The target was an STN domain-containing protein from Acinetobacter.

Target sequence: MKKLACVLLLSLMATNTFAMPEYRTEMQERLKASKKLSFDFESGIAVGRVLGLFENYFGNINIIYDPKVDQDKEITIDTGFNNGLVTFEKVLHRANLQYQVVGPNTIKILPK

Starting nanobody, numbered sequentially along the chain: QVQLVESGGGLVQAGGSLRLSCAASGSISRIYDMGWYRQAPGKQRELVAVIATEGFRVYADSVEGRSTISSDNAKNTVYLQLSSLKPEDTAVYYCNARVGDPLDPSVTLNYWGQGTQVTVSS

This is the structural model for those sequences.
């Protein structure tokens, strides 16, 4: 009984919001290698909408959100023509967010 | 269900122009964005341009300075004007629409047209 409870606690701690550095570098290289895009808009757009467009257009990437992230927060942005990594990091910077790579194709969005 | 009808493709000389149209019809709840992708033989499908209902536009650098996406929201129609066409623009052009699921707003549904061929001769 005590051994089982310890194993469950360790499993939860080991899997929760765990950053995976080897996947981070690979993900960053994938985003750098993407085709360049120009984001152009005249008024604010919800950050979740922008990241949803990013998810759809930059390949087989799954974006998940920490529950504390306000996906409805509006941002304005002018990215110019940039690769996926620069574009992604500009969007997050504008929204005051950060990220972790938590799987080979999975990015988790976090508050700063 | 949403149906996408593309038109405006065809054969054009290098340096020429085309205007592609895509009209959405059917049981349309909320269109988040509409856009154009293209696929040349032996290549992956690539983004060309997208317009969101908020007026947000995205362009790929391969068409920088040579494309304009616009919409007529009253007709649920988007247009892609391509100019200064090059042989490398030869591809099947697909319309895409991202639409909210009326039963679950957190779900986005993707709809695709059948594609329209654009062929640019030198």
């Amino acid at each position: 009984m005590k051994k089982l409870a310890c194993v469950l606690l360790l499993s939860l701690m080991a899997t929760n919001t765990f950053a995976m550095p080897e996947y981070r570098t690979e993900m960053q290289e994938r985003l750098k290698a993407s085709k360049k895009l120009s984001f152009d808009f005249e008024s604010g757009i919800a950050v979740g909408r922008v990241l949803g467009l990013f998810e759809n257009y930059f390949g087989n990437i799954n974006i998940i959100y920490d529950p504390k992230v306000d996906q409805d927060k509006e941002i304005t942005i002018d990215t110019g023509f940039n690769n996926g990594l620069v574009t992604f990091e500009k969007v997050l910077h504008r929204a005051n967010l950060q990220y972790q790579v938590v799987g080979p194709n999975t990015i988790k969005i976090l508050p700063k | 269900q949403v149906q996408l009808v593309e038109s405006g493709g065809g054969l054009v000389q290098a340096g020429g122009s085309l205007r592609l149209s895509c009209a959405a019809s059917g049981s349309i709840s909320r269109i988040y964005d509409m856009g154009w992708y293209r696929q040349a033989p032996g290549k992956q499908r690539e983004l060309v341009a997208v317009i969101a209902t908020e007026g947000f536009r995205v362009y790929a650098d391969s068409v920088e300075g040579r494309s304009t996406i616009s919409s007529d929201n009253a007709k649920n129609t988007v247009y892609l004007q391509l100019s200064s066409l090059k042989p490398e623009d030869t591809a099947v052009y697909y319309c895409n629409a991202r639409v909210g699921d009326p039963l679950d707003p957190s779900v986005t549904l993707n709809y695709w047209g059948q594609g329209t061929q654009v062929t640019v001769s030198s």

All structures and binding effects were predictions, made by evaluating modelled interfaces rather than by experiment.

## Candidate 1: Y59W

In the binder's CDR2, Y59 made a backbone-to-backbone hydrogen bond with target S38 and rested against target F81. Y59W was predicted to be neutral. Tryptophan kept both contacts, so its larger ring apparently added nothing, and the starting design remained the parent.

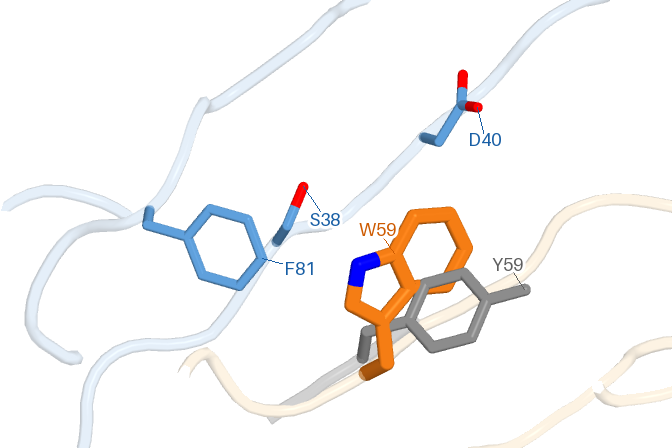
Binder Y59W beside target S38, D40 and F81, with the old side chain gray, the new one orange and target residues blue. Each close-up shows one of several predicted models, with close polar atoms joined by dashes; a bond that most other predictions lack is treated as absent in the text.

## Candidate 2: D33R

D33R reversed the charge of a CDR1 residue that formed a salt bridge with target R49. Predicted affinity decreased. The model could not place this candidate reliably, probably because an attraction had become a repulsion between two arginines.

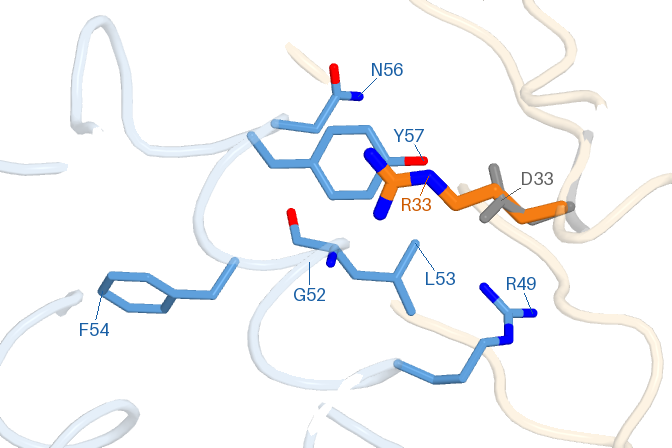
Binder D33R, overlaid on the parent's pose, near target R49, L53, N56 and Y57.

## Candidate 3: Y32F

Next door, binder Y32 lay against target R49 and hydrogen-bonded to it through the backbone. With Y32F, predicted binding was unchanged. The packing disappeared but the bond survived, suggesting that the tyrosine hydroxyl was dispensable.

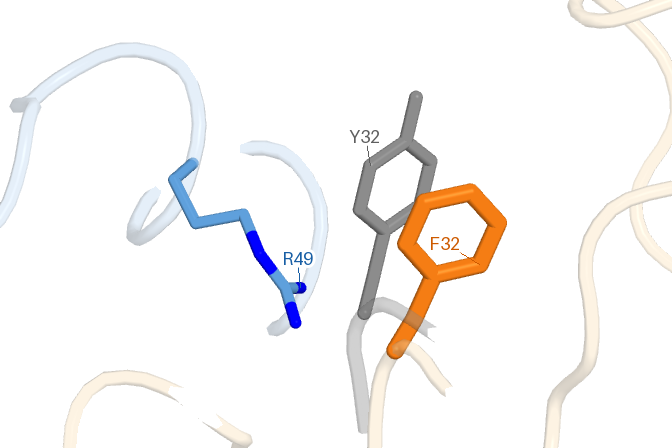
Binder Y32F beside target R49.

## Candidate 4: E54W

E54W replaced a CDR2 glutamate that also paired with target R49. The mutation was predicted to be harmless. Tryptophan packed against target I45, R49 and L53, while binder Y32 and D33 lost their bonds to R49, and binder Y37 its hydrogen bond to target N56. New nonpolar contact may have offset the polar losses. The parent stayed.

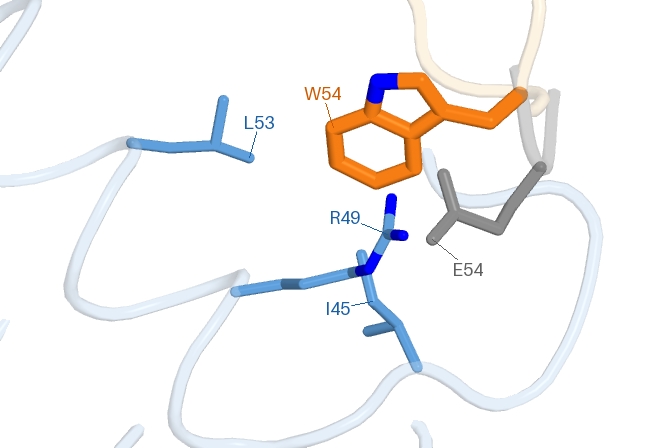
Binder E54W with target I45, R49 and L53.

## Candidate 5: N110L

In CDR3, N110 only grazed target N56. N110L was predicted to be beneficial and became the parent. Leucine made no lasting target contact, and the binder lost the Y37 bond to target N56 and the E46 salt bridge to target K35. However, binder R98 no longer sat close to target R49, so relief of charge repulsion may explain the gain.

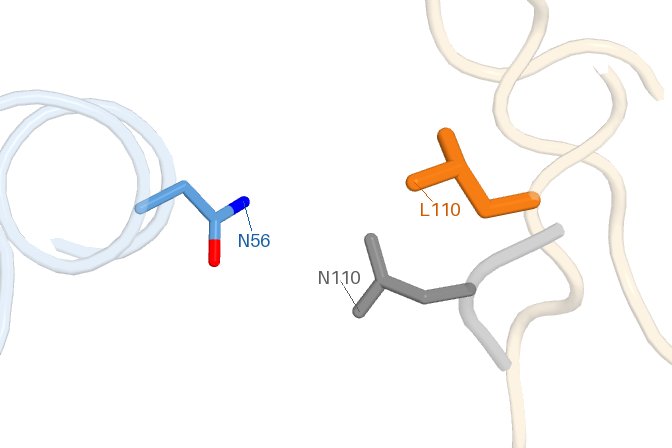
Binder N110L near target N56.

## Candidate 6: V107I

V107I enlarged a CDR3 residue that had no consistent contact with the target. Predicted affinity held steady. Isoleucine made no such contact either, and valine was retained.

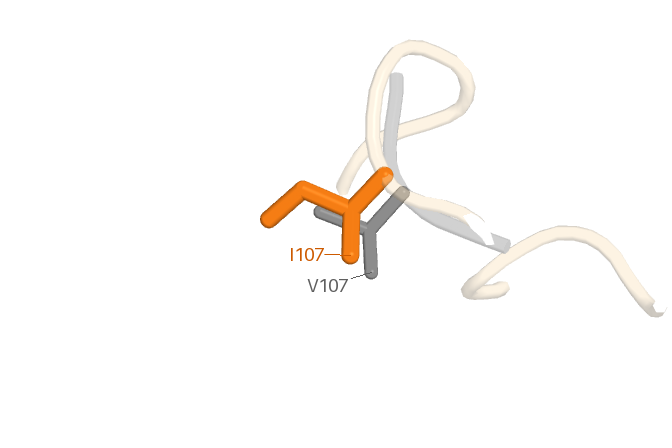
Binder V107I, with no target residue close enough to draw.

## Candidate 7: Y32L

Y32L removed the ring from the binder residue whose backbone bonded to target R49. It was predicted to be neutral, leaving the parent in place. The bond persisted, as expected of a main-chain interaction, although binder R98 again came near R49.

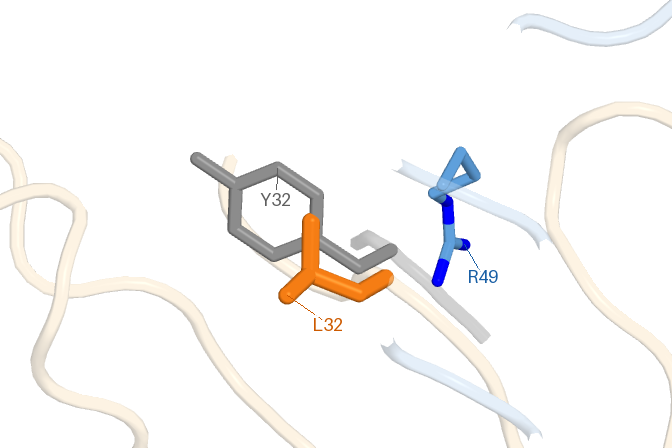
Binder Y32L next to target R49.

## Candidate 8: Y32E and F56R

This candidate combined Y32E, at the backbone bond to target R49, with F56R in CDR2, where phenylalanine nestled among target F39, D40, F41, I45 and L53. Predicted binding was greatly reduced, and no dependable pose emerged. Putting a charge into that mostly hydrophobic pocket was a plausible cause, though the two mutations were not separated.

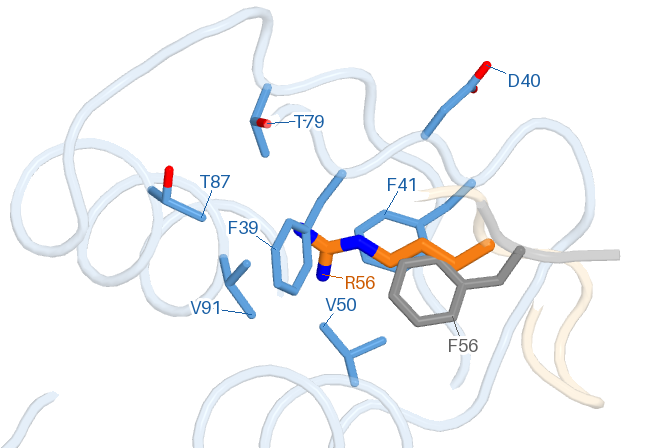
Binder F56R, overlaid on the parent's pose, near target F39, D40, F41 and V50.

## Candidate 9: Y32L and F56Y

The same two binder sites, one bonded to target R49 and one filling the pocket, received Y32L and F56Y. The pair was predicted to be strongly deleterious, and its placement was uncertain. Because Y32L alone had been neutral in this parent, F56Y was the likely cause. The pocket may lack room or a bonding partner for even a hydroxyl.

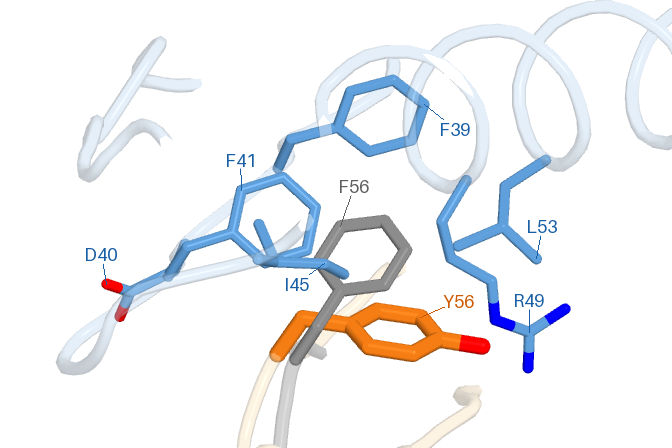
Binder F56Y among target F39, D40, F41, I45, R49 and L53.

## Candidate 10: R57M

Binder R57, in CDR2, paired backbones with target D40 and formed salt bridges with target D40 and E42. With R57M, predicted affinity decreased sharply. No reliable complex was found. Methionine is long but uncharged, so the lost attraction to those acids probably mattered.

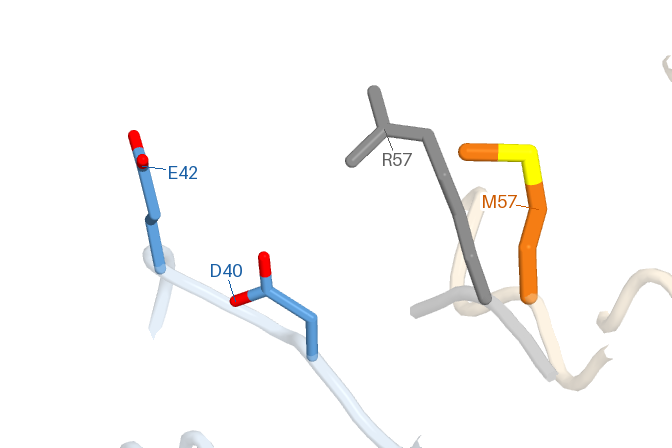
Binder R57M near target D40 and E42.

## Candidate 11: Y59M

Y59M put a flexible side chain at the binder position that bonded to target S38 and leaned on F81. Predicted binding was improved, and the mutation was carried forward. Methionine preserved both contacts, and binder F56 now also reached target V50. Perhaps a slimmer side chain than tyrosine or tryptophan let CDR2 settle more snugly.

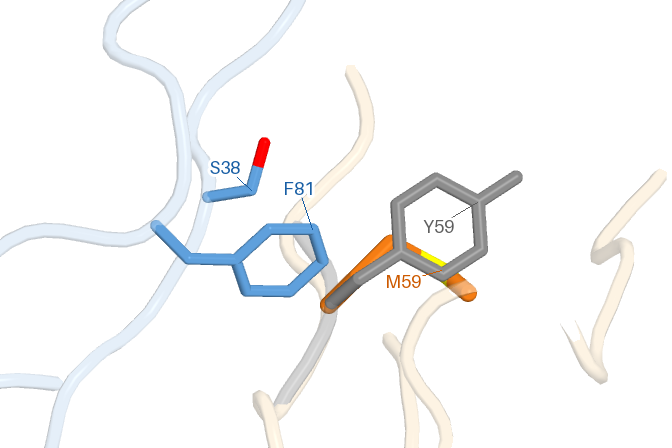
Binder Y59M with target S38 and F81.

## Candidate 12: E54Y

In this parent, binder E54 touched target F41 and R49 and formed a salt bridge with the latter. E54Y was predicted to be harmful. Tyrosine packed against target F41, I45 and L53 and hydrogen-bonded to R49, but the pose shifted. Binder L47 and F56 gained contacts, while binder Y32 and D33 lost their bonds to R49, and D33 another to target Y57. The trade resembled the neutral one with tryptophan, but here the new packing apparently fell short.

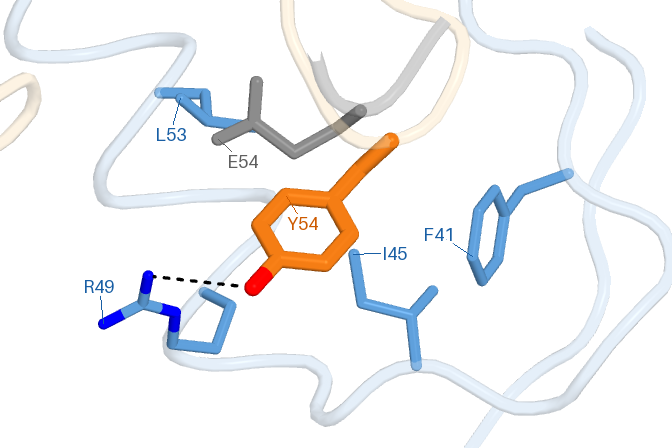
Binder E54Y with target F41, I45, R49 and L53, the parent overlaid on the new pose.

## Candidate 13: Y32L and D101G

Y32L, at the backbone bond to target R49, was joined by D101G, at a CDR3 residue without persistent target contact. Predicted affinity increased, and both mutations entered the parent. Leucine kept the bond and glycine made no steady contact, so the contacts did not explain the gain. The earlier neutrality of Y32L hinted at D101G, which was never tested alone.

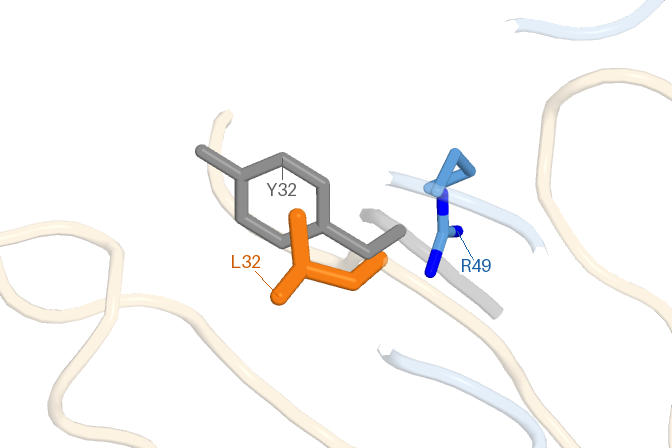
Binder Y32L alongside target R49.

## Candidate 14: R57I

R57I changed the binder arginine that held target D40 by both a backbone bond and a salt bridge. It was predicted to be highly deleterious. As with methionine, the model found no convincing pose, again suggesting a need for positive charge.

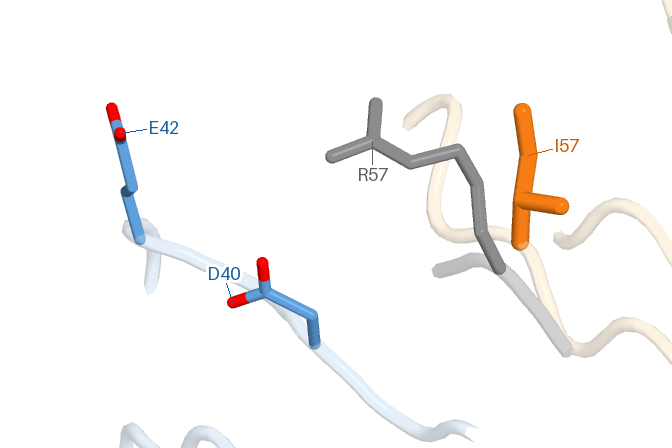
Binder R57I near target D40 and E42.

## Candidate 15: V50M and F56Y

V50M lengthened a CDR2 residue resting on target Y57, and F56Y altered the ring surrounded by target F39, D40, F41, I45, V50, L53 and I77. Predicted binding was severely reduced, with no trustworthy pose. This fitted the earlier suspicion of F56Y, while the effect of V50M remained unknown.

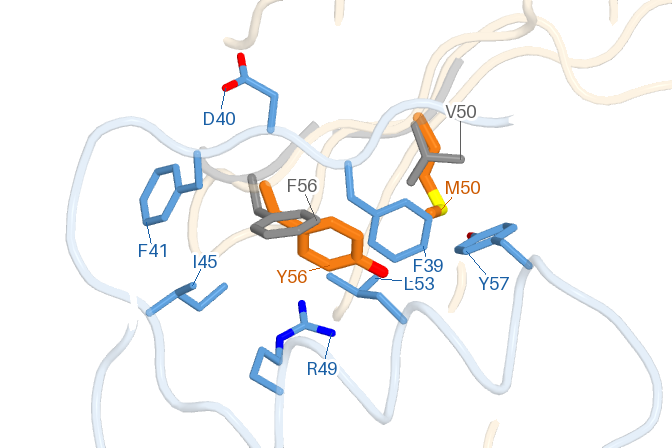
Binder V50M and F56Y, overlaid on the parent's pose, near target F39, F41, I45, L53 and Y57.

## Candidate 16: V58I

Binder V58, in CDR2, sat against target L37 and F39. V58I was predicted to be strongly beneficial and gave the new parent. Isoleucine kept both contacts and reached target Y57 too. Its extra carbon probably filled a hydrophobic gap between the target's strand and helix.

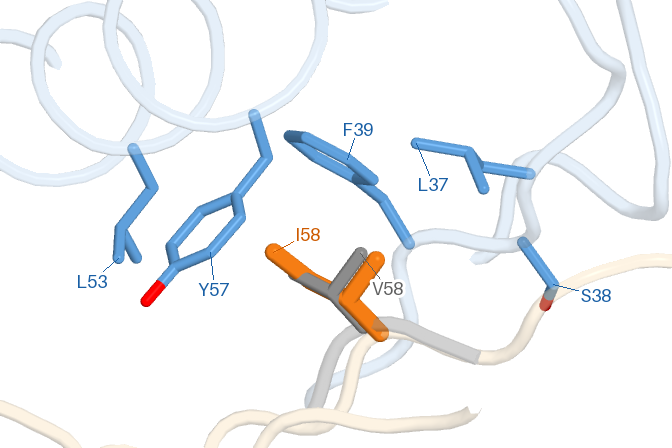
Binder V58I among target L37, F39, L53 and Y57.

## Candidate 17: T53I and R57T

In CDR2, T53I changed a residue that brushed target R49, while R57T replaced the arginine bonded to target D40. Together they were predicted to be harmful. Isoleucine still only brushed R49, and binder F56 gained contact with target D40. Threonine kept the backbone bond but lost the salt bridge, the likeliest cost, although neither mutation was isolated.

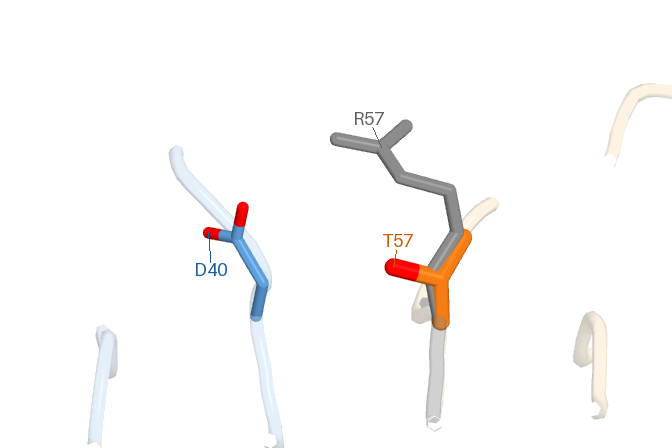
Binder R57T beside target D40.

## Candidate 18: F56D

F56D placed a short acid where the binder's ring contacted target F39, F41, I45, V50, L53 and I77. Predicted affinity decreased steeply. Aspartate touched only F41, and binder E54 lost its packing against target F41 and R49. Emptying the pocket and bringing a charge to it probably both contributed.

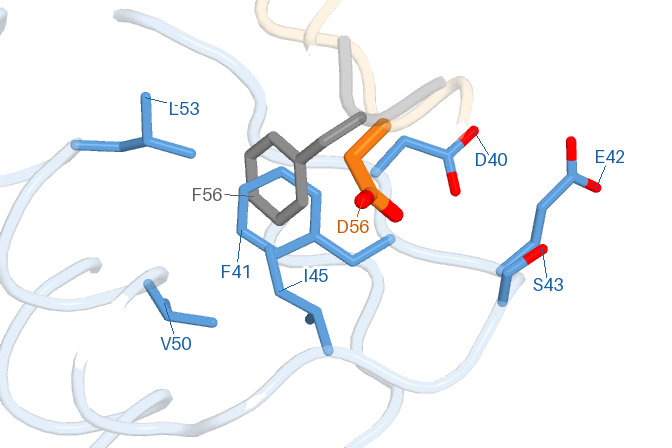
Binder F56D near target F41, I45, V50 and L53.

## Candidate 19: G55T and R57N

G55T added a side chain where CDR2 skimmed target F41, and R57N replaced the binder's partner for target D40. The combination was predicted to be very harmful, and the model could not settle on a pose. Lost charge fitted the other R57 results, though losing glycine's flexibility could also have strained the loop.

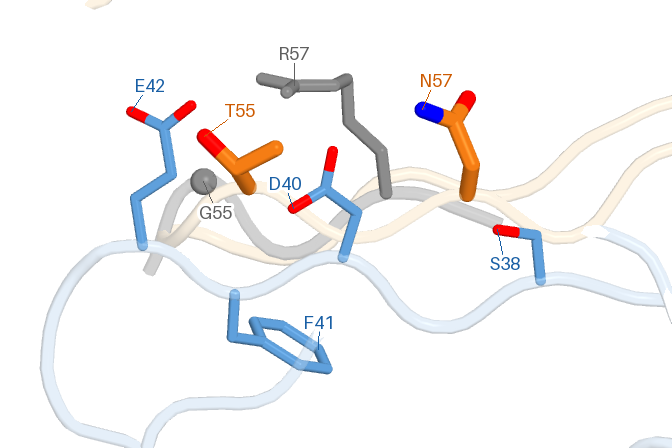
Binder G55T and R57N near target S38, D40, F41 and E42.

## The final design

Candidate 16 was the best overall, carrying Y32L, V58I, Y59M, D101G and N110L. Its interface was modelled with confidence, and its predicted binding was greatly improved over the start.

Final sequence: QVQLVESGGGLVQAGGSLRLSCAASGSISRILDMGWYRQAPGKQRELVAVIATEGFRIMADSVEGRSTISSDNAKNTVYLQLSSLKPEDTAVYYCNARVGGPLDPSVTLLYWGQGTQVTVSS

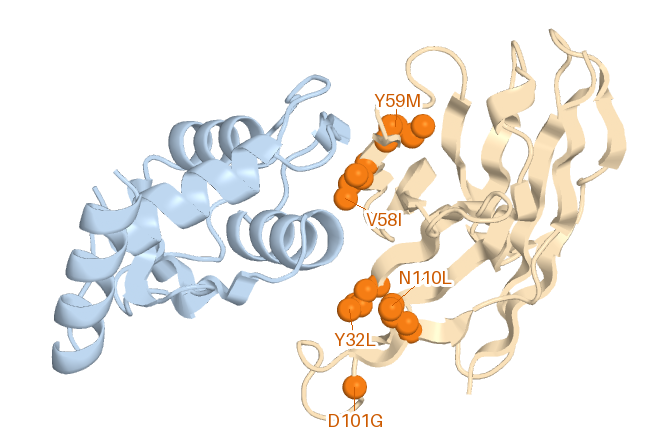
The final complex, with the target pale blue, the binder pale orange and the mutated side chains as orange spheres.

The predictions favored a binder that paired backbones with target K36, S38 and D40, through binder positions 61, 59 and 57, and covered the adjoining hydrophobic surface. That meant phenylalanine at binder 56 for the pocket around target F39, F41, I45 and L53, isoleucine at 58 against target L37, F39 and Y57, and methionine at 59 against target F81.

They also favored complementary charges: arginine at binder 57 for target D40, and acids at 33 and, less strictly, 54 for target R49. Binder position 32 tolerated phenylalanine or leucine, and the CDR3 mutations that were kept made no steady target contact. The changes to avoid, on these predictions, were a charge or hydroxyl at binder 56, an uncharged residue at 57, and a positive charge facing target R49.